# Designing a nanobody against an FeS cluster biogenesis protein

The target is an FeS cluster biogenesis domain-containing protein from the Bacteroidota/Chlorobiota group.

Target sequence: MNKFLPLEITSLALQEIKNIKQNKGIPAEYALRIGIRGGGCSASYLIGFDKPKPSDETYEIEDLQILIDKKHLMYLIDLQVDFEETSEGRGFTFTKKTK

Starting nanobody, numbered sequentially: EVQLLESGGGEVQPGGSLRLSCAASGFTFSNYAMSWYRQAPGKQREWVSTISSDGYTDYAESVKGRFTISRDNAKNTLYLQMSSLRAEDTAVYYCAKAQEEGLIPLNPGDYDYWGQGTLVTVKP

Backbone model:
């Protein structure tokens, strides 16, 4: 079953996520969760490994399972997940392209 | 309401050992992943170790084999047993609470509460 992911994960971010899952031995029952916390104009994005929940919609990209809570889907449309390495640190970034 | 209080830091010689504790209150401790981070003077905050709500543990490569993270859910306490300490381990150590139940965060921004830190000094 191929669902269309409502957001974009850049090649760099996807590779970093795969490396972390493989190299750190994250248990197989964990998948990548992308979600949102808060509401309105102050929403915060989150990214991490988590176990599937009944409220999740499940996606797959290059053998990586992705969990999105159904109630978060509309807020994640047109989101881009990228990865940055700077002198200030390493991390995943989120850019919303709604305008 | 949520409080995290680190303790157990101090001055130690190279090769020594310390055990850090993080007393937690104001949330259901057993439902959340917990992490240790550290920050040396003039440097960026660095991830050290994570323990998930169901007991999965992970370590930064620089501390693997020397540090052991653990939790006592009955005492709402997170621990970091440090051994074979080196000068580069000198830092303020922070415990951090994951924002969502069950989630193992990939970004520091997904930790919503942090302790005030405990200083570990390893002499050169």
């Amino acid at each position: 079953m191929n669902k269309f992911l409502p957001l974009e994960i850049t090649s760099l971010a996807l590779q970093e996520i795969k490396n972390i899952k493989q190299n750190k031995g994250i248990p197989a029952e964990y998948a990548l969760r992308i979600g949102i916390r808060g509401g309105g104009c102050s929403a915060s994005y989150l990214i991490g490994f988590d176990k599937p929940k009944p409220s999740d919609e499940t996606y797959e990209i290059e053998d990586l399972q992705i969990l999105i809570d159904k109630k978060h889907l509309m807020y994640l449309i047109d989101l881009q997940v990228d990865f940055e390495e700077t002198s200030e640190g390493r991390g995943f970034t989120f850019t919303k392209k709604t305008k | 309401e949520v409080q995290l209080l680190e303790s157990g830091g101090g001055e130690v010689q190279p090769g020594g050992s310390l055990r850090l504790s993080c007393a937690a209150s104001g949330f259901t401790f057993s439902n959340y992943a917990m992490s240790w981070y550290r920050q040396a003077p003039g440097k960026q905050r660095e991830w050290v170790s994570t323990i998930s709500s169901d007991g999965y543990t992970d370590y930064a490569e620089s501390v693997k084999g020397r540090f052991t993270i653990s939790r006592d859910n009955a005492k709402n306490t997170l621990y970091l047993q440090m051994s074979s300490l080196r000068a580069e381990d000198t830092a303020v150590y922070y415990c951090a609470k994951a924002q969502e139940e069950g989630l193992i965060p990939l970004n520091p921004g997904d930790y919503d509460y942090w302790g005030q830190g405990t200083l570990v000094t390893v002499k050169p």

All structures here are computed, so every effect on binding is a prediction rather than a measurement.

## The CDR3 and CDR2 loops

Problem: Could changing leucine 103 to phenylalanine and isoleucine 104 to glutamate, in CDR3, cost the binder some grip?

Solution: Yes, the predicted grip loosens. Phe103 adds contact with target Ile47 and Leu46. Glu104 keeps the backbone hydrogen bond to target Phe49 but trades packing against Tyr30 for a salt bridge with Lys24. Either replacement could be responsible. The starting design remains the incumbent, the best so far.

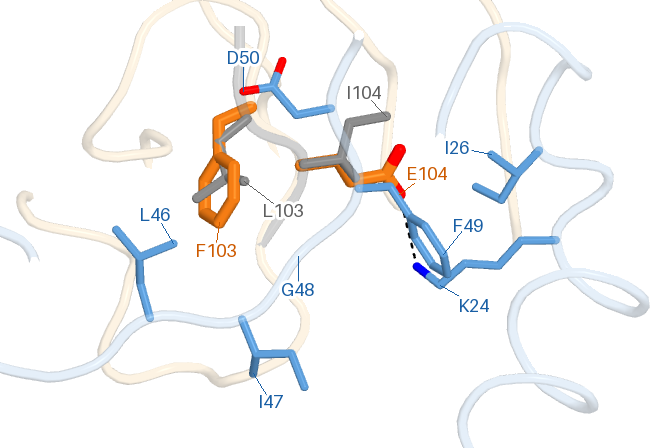
Leucine 103 to phenylalanine and isoleucine 104 to glutamate, with old side chains gray, new ones orange, and target residues including Lys24 and Phe49 blue. Here and below, any dashes link polar atoms that lie close in one sampled model; the text goes by what most predictions agree on, which may be fewer bonds.

Problem: I need a binder at least as good as the incumbent. Does aspartate 54 to serine, in CDR2, clear that bar?

Solution: No, it is predicted to fall short. Serine preserves the hydrogen bond to target Tyr30 but loses the salt bridge to Lys51, suggesting that the negative charge matters.

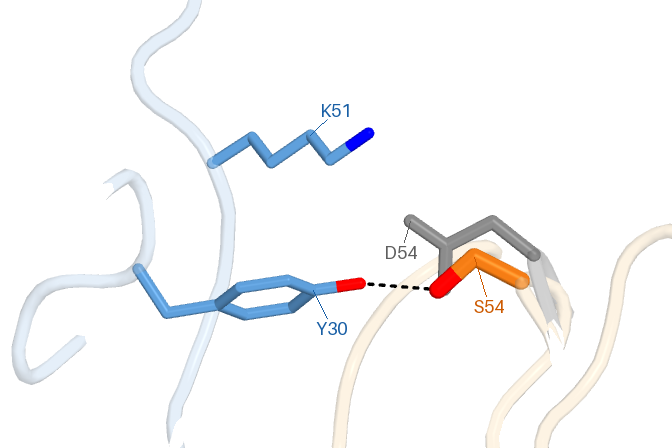
Aspartate 54 to serine, beside target Tyr30 and Lys51.

Problem: Would glycine 102 to isoleucine with aspartate 110 to proline, in CDR3, be a gain or a loss for binding?

Solution: A large predicted loss. Ile102 settles against target Arg33, Gly48 and Asp50, apparently displacing binder Leu103 toward target Tyr30 and Lys51. Pro110 gives up aspartate's contact with target Leu46 and its hydrogen bond to the Ile47 backbone. This step cannot separate the two effects.

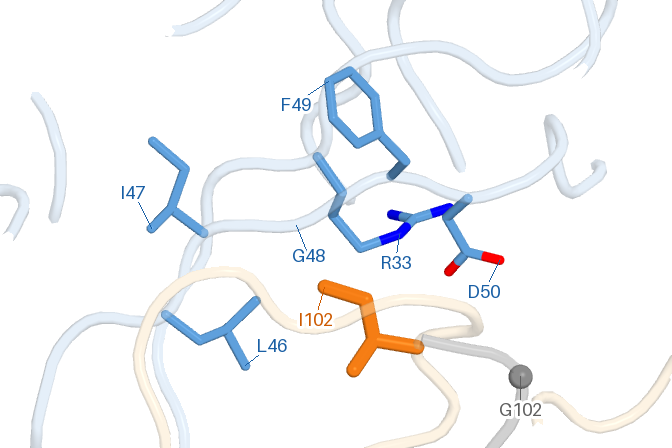
Glycine 102 to isoleucine, near target Arg33, Gly48 and Asp50.

Problem: Could aspartate 54 to glycine weaken the binder's hold?

Solution: Yes, the modelled hold weakens. Without a side chain, the position loses its links to target Tyr30 and Lys51, which probably explains the decline.

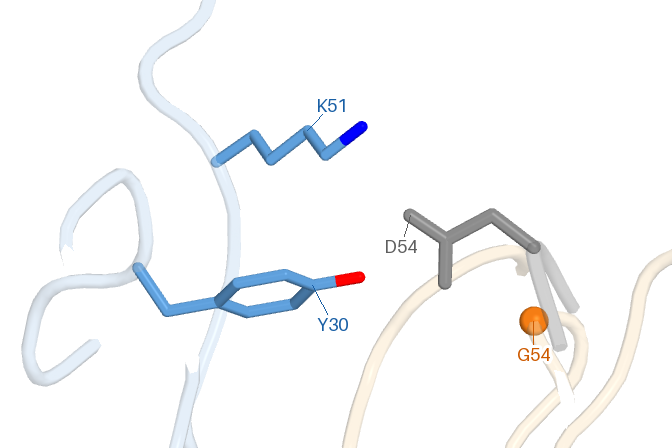
Aspartate 54 to glycine, with target Tyr30 and Lys51.

## The hydrophobic pocket around target Phe92

Problem: Does leucine 106 to tryptophan, in CDR3, give a binder at least as good as the incumbent?

Solution: No, it falls far short in the prediction. Leu106 nestles among target Ile20, Ile47, Gly48, Phe49 and Phe92, with a backbone hydrogen bond to Ile47. Tryptophan also reaches target Ile17 and Leu32, but that bond disappears and binder Asn107 lets go of target Phe92. The bulky ring seems to unseat the loop.

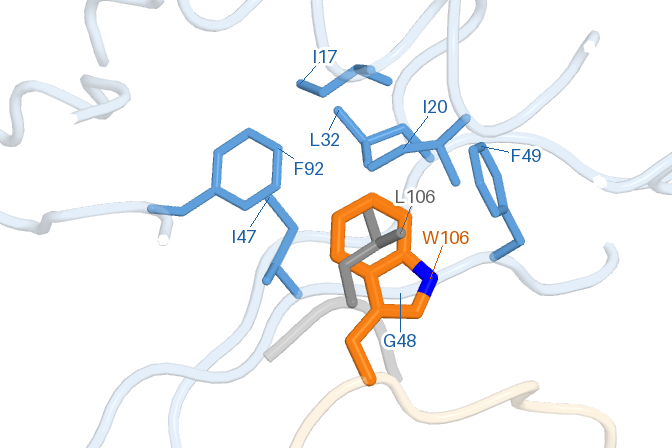
Leucine 106 to tryptophan, among target Ile17, Ile20, Leu32, Ile47 and Phe92.

Problem: Would leucine 106 to tyrosine be a gain or a loss?

Solution: A large computed loss. The backbone bond survives, but packing against target Ile47, Gly48 and Phe49 does not. Together with tryptophan, this suggests that the pocket suits a compact aliphatic side chain better than a large aromatic one.

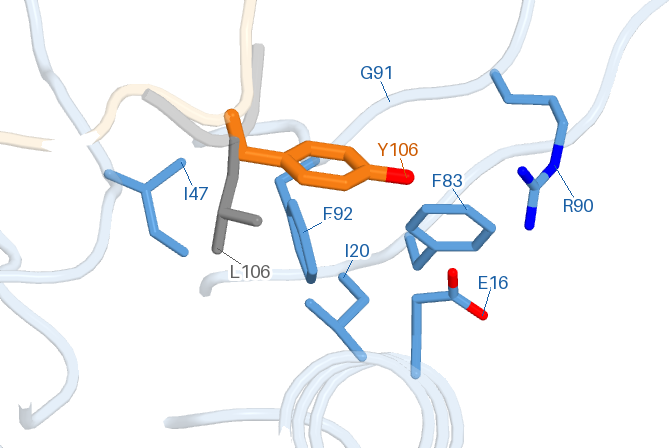
Leucine 106 to tyrosine, near target Ile20, Ile47 and Phe92.

## CDR2 and the neighboring CDR3 contacts

Problem: Could tyrosine 56 to phenylalanine and aspartate 58 to serine, in CDR2, cost the binder some grip?

Solution: No, the predicted grip tightens, and both replacements enter the incumbent. Phe56 still lies against target Gly25, Ile26 and Pro27 but loses the hydrogen bond to the Lys24 backbone. Ser58 still touches that lysine, without the salt bridge. These contacts do not explain the gain, and neither replacement can be credited alone.

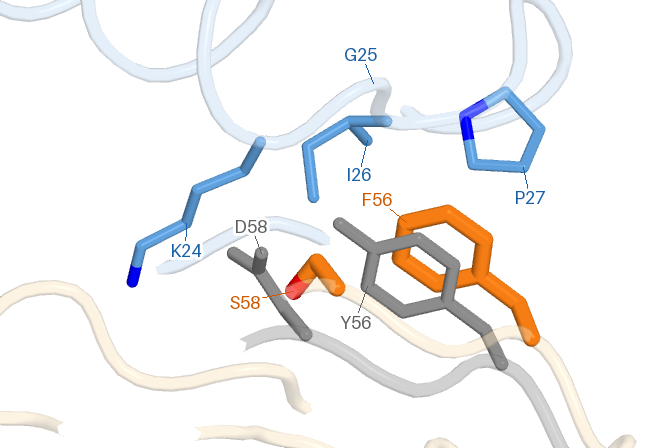
Tyrosine 56 to phenylalanine and aspartate 58 to serine, along target Lys24 through Pro27.

Problem: I need to match this new incumbent. Does aspartate 54 to valine with leucine 103 to tyrosine clear the bar?

Solution: No, it is predicted to fall far short. Valine forfeits the polar links to target Tyr30 and Lys51. Tyr103 gains a hydrogen bond to the target's Ile47 backbone but leaves Arg33. Both changes may contribute.

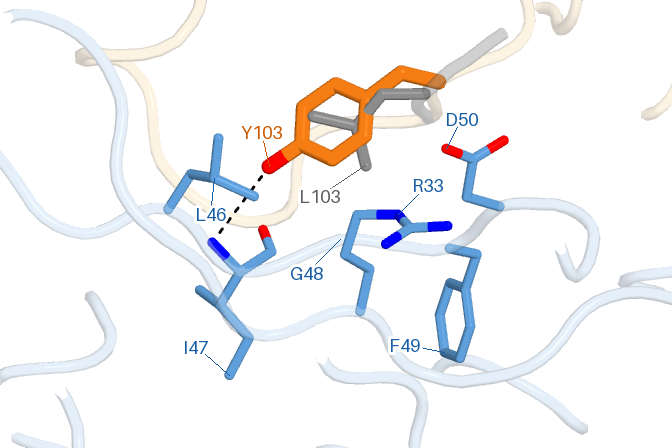
Leucine 103 to tyrosine, near target Arg33, Leu46, Ile47 and Gly48.

Problem: Would aspartate 54 to lysine be a gain or a loss for binding?

Solution: A large predicted loss. Lysine finds no lasting contact to replace those with target Tyr30 and Lys51. A positive charge near Lys51 may explain why it fares worse than serine or glycine.

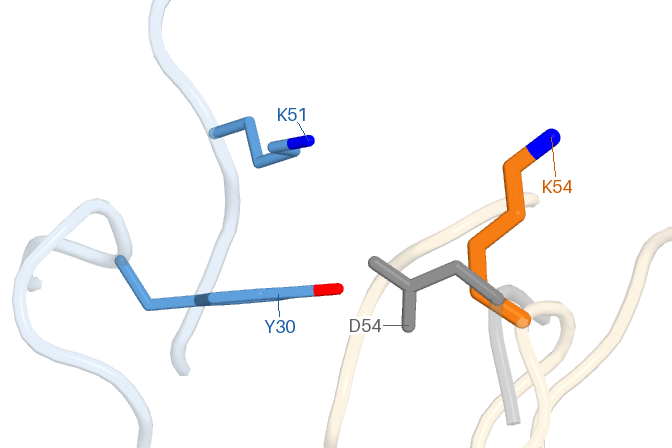
Aspartate 54 to lysine, with target Tyr30 and Lys51.

Problem: Could serine 52 to phenylalanine and serine 58 to aspartate, in CDR2, loosen the grip?

Solution: Yes, the computed grip loosens greatly, though the model cannot place this binder reliably, so its contacts are unknown. Ser52 only grazes target Tyr30, and Ser58 rests against Lys24. Since the starting design accommodates Asp58, crowding by Phe52 is a plausible but unproven cause.

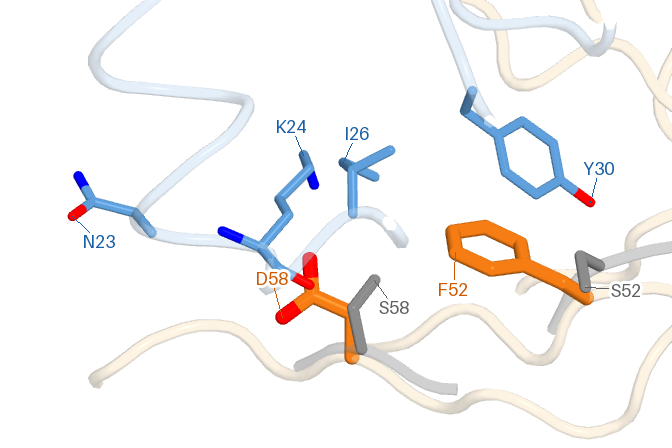
Serine 52 to phenylalanine and serine 58 to aspartate, with target Lys24 and Tyr30.

Problem: Does glycine 102 to leucine with asparagine 107 to aspartate, in CDR3, at least equal the incumbent?

Solution: No, predicted binding falls short. Leu102, like glycine, only brushes the target. Asp107 loses asparagine's packing against target Phe92 and its hydrogen bond to that residue's backbone. Aspartate's side chain cannot donate such a bond, which may matter, although the replacement is not tested alone.

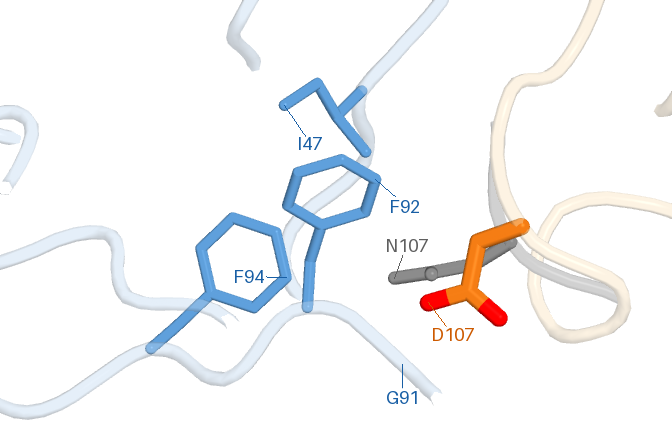
Asparagine 107 to aspartate, near target Ile47 and Phe92.

Problem: Would serine 53 to aspartate, in CDR2, be a gain or a loss?

Solution: A predicted gain, and Asp53 is carried forward. Neither residue makes steady contact with the target. Over in CDR3, binder Glu100 regains the packing and salt bridge with target Arg37 seen in the starting design, but any connection is indirect and the cause remains unclear.

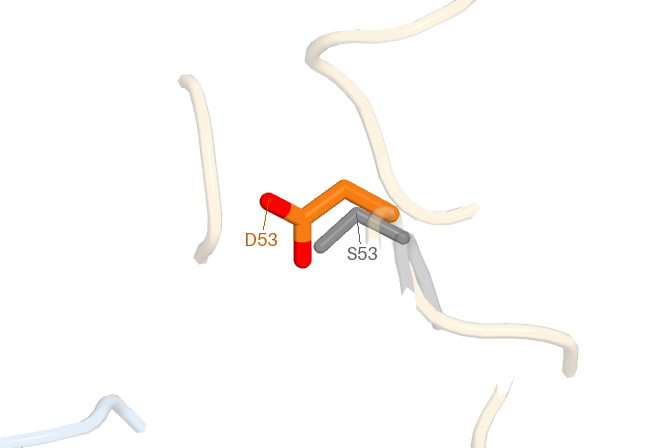
Serine 53 to aspartate, with no target residue close enough to be drawn.

## Along the target from Tyr45 to Lys51

Problem: Could aspartate 110 to asparagine, in CDR3, cost the binder some of its hold?

Solution: No, the modelled hold tightens, and Asn110 joins the incumbent. Going into this step, Asp110 only skims target Ile47. Asparagine hydrogen-bonds to the backbone of target Tyr45 and Ile47 and leans on Leu46. Its amide can both donate and accept hydrogen bonds, which probably suits this exposed strand.

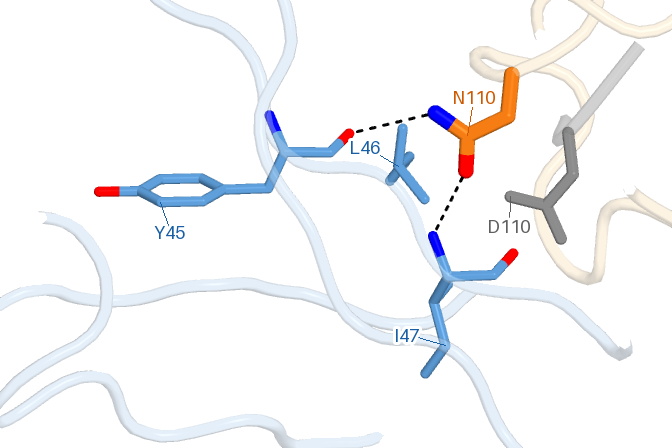
Aspartate 110 to asparagine, beside target Tyr45, Leu46 and Ile47.

Problem: I need a binder no worse than the incumbent. Does serine 52 to arginine qualify?

Solution: No, it is expected to fall short. Arginine turns a glancing contact with target Tyr30 into packing and a hydrogen bond, and adds a salt bridge to Asp50. However, it also approaches the target's positive Lys51. Repulsion or bulk may outweigh the new contacts.

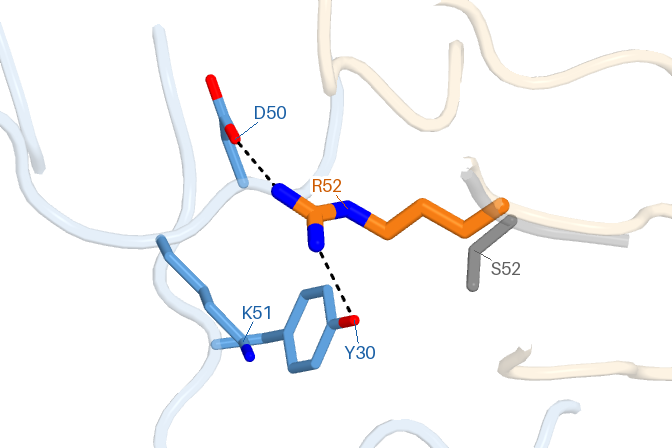
Serine 52 to arginine, near target Tyr30, Asp50 and Lys51.

Problem: Would leucine 103 to tryptophan be a gain or a loss for binding?

Solution: A large computed loss. Tryptophan keeps leucine's contacts with target Arg33, Leu46 and Gly48 and adds Ile47, so the contacts do not account for it. The variants carrying phenylalanine or tyrosine here also lose, consistent with a poor fit for rings, though only this step isolates the position.

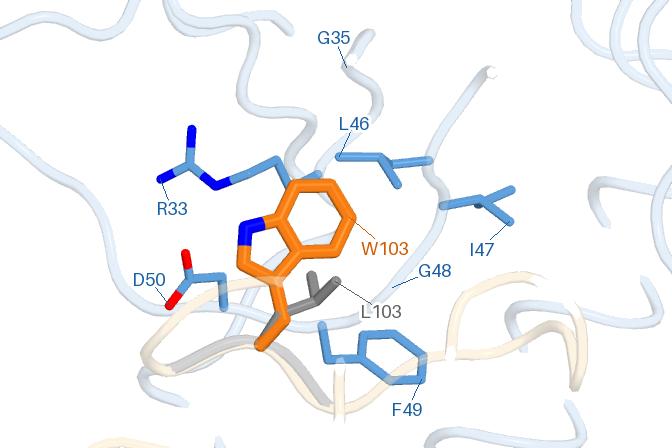
Leucine 103 to tryptophan, with target Arg33, Leu46, Ile47 and Gly48.

Problem: Could aspartate 54 to methionine cost the binder some grip?

Solution: Yes, the predicted grip loosens, and the incumbent stays. Methionine merely brushes target Tyr30 and Lys51, and its uncharged chain apparently cannot make up for the lost hydrogen bond and salt bridge.

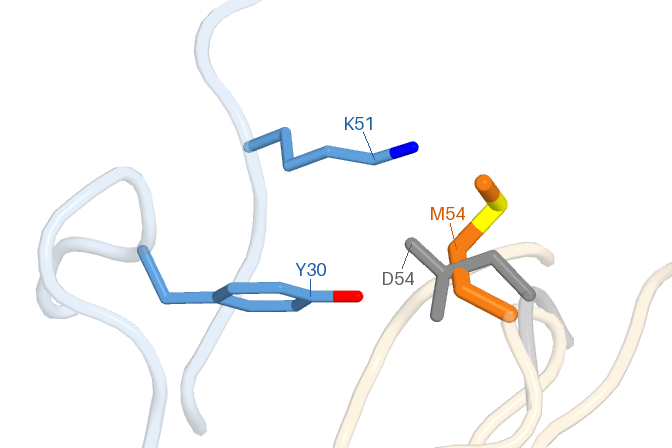
Aspartate 54 to methionine, beside target Tyr30 and Lys51.

## The whole interface

The best design carries serine 53 to aspartate, tyrosine 56 to phenylalanine, aspartate 58 to serine and aspartate 110 to asparagine. It is predicted to bind far better than the start, with a confidently modelled interface.

Final sequence: EVQLLESGGGEVQPGGSLRLSCAASGFTFSNYAMSWYRQAPGKQREWVSTISDDGFTSYAESVKGRFTISRDNAKNTLYLQMSSLRAEDTAVYYCAKAQEEGLIPLNPGNYDYWGQGTLVTVKP

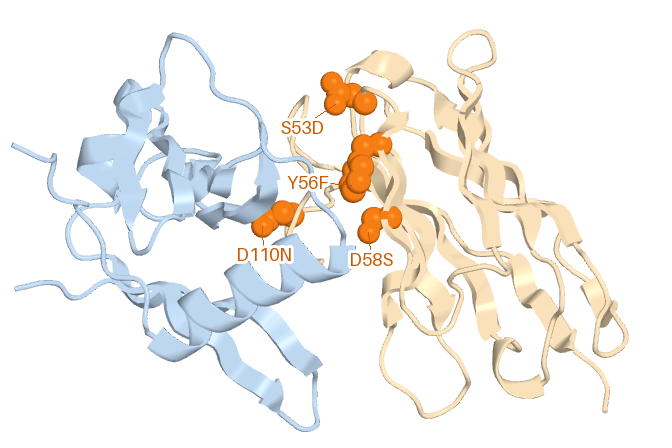
The final complex, with the target pale blue, the binder pale orange, and side chains that differ from the start as orange spheres.

The predictions favor a CDR3 that follows the target's strand, with binder Ile104 and Leu106 bonding backbone to backbone with target Phe49 and Ile47. They prefer leucine at binder positions 103 and 106 and asparagine at 110. Keeping Gly102 and Asn107 also looks prudent, though that evidence comes from paired replacements. Binder Glu100 and Asp112 supply negative partners for target Arg37.

In CDR2, the predictions favor Asp54, which engages target Tyr30 and Lys51, with another aspartate at 53 and a small serine at 52. Binder Phe56 and Ser58 are favored as a pair against target Lys24 through Pro27.

The changes to avoid are large aromatic rings at binder positions 103 and 106, bulk at 52, and loss or especially reversal of the charge at 54. On this target, extra contacts from a bigger side chain often accompany weaker predicted binding.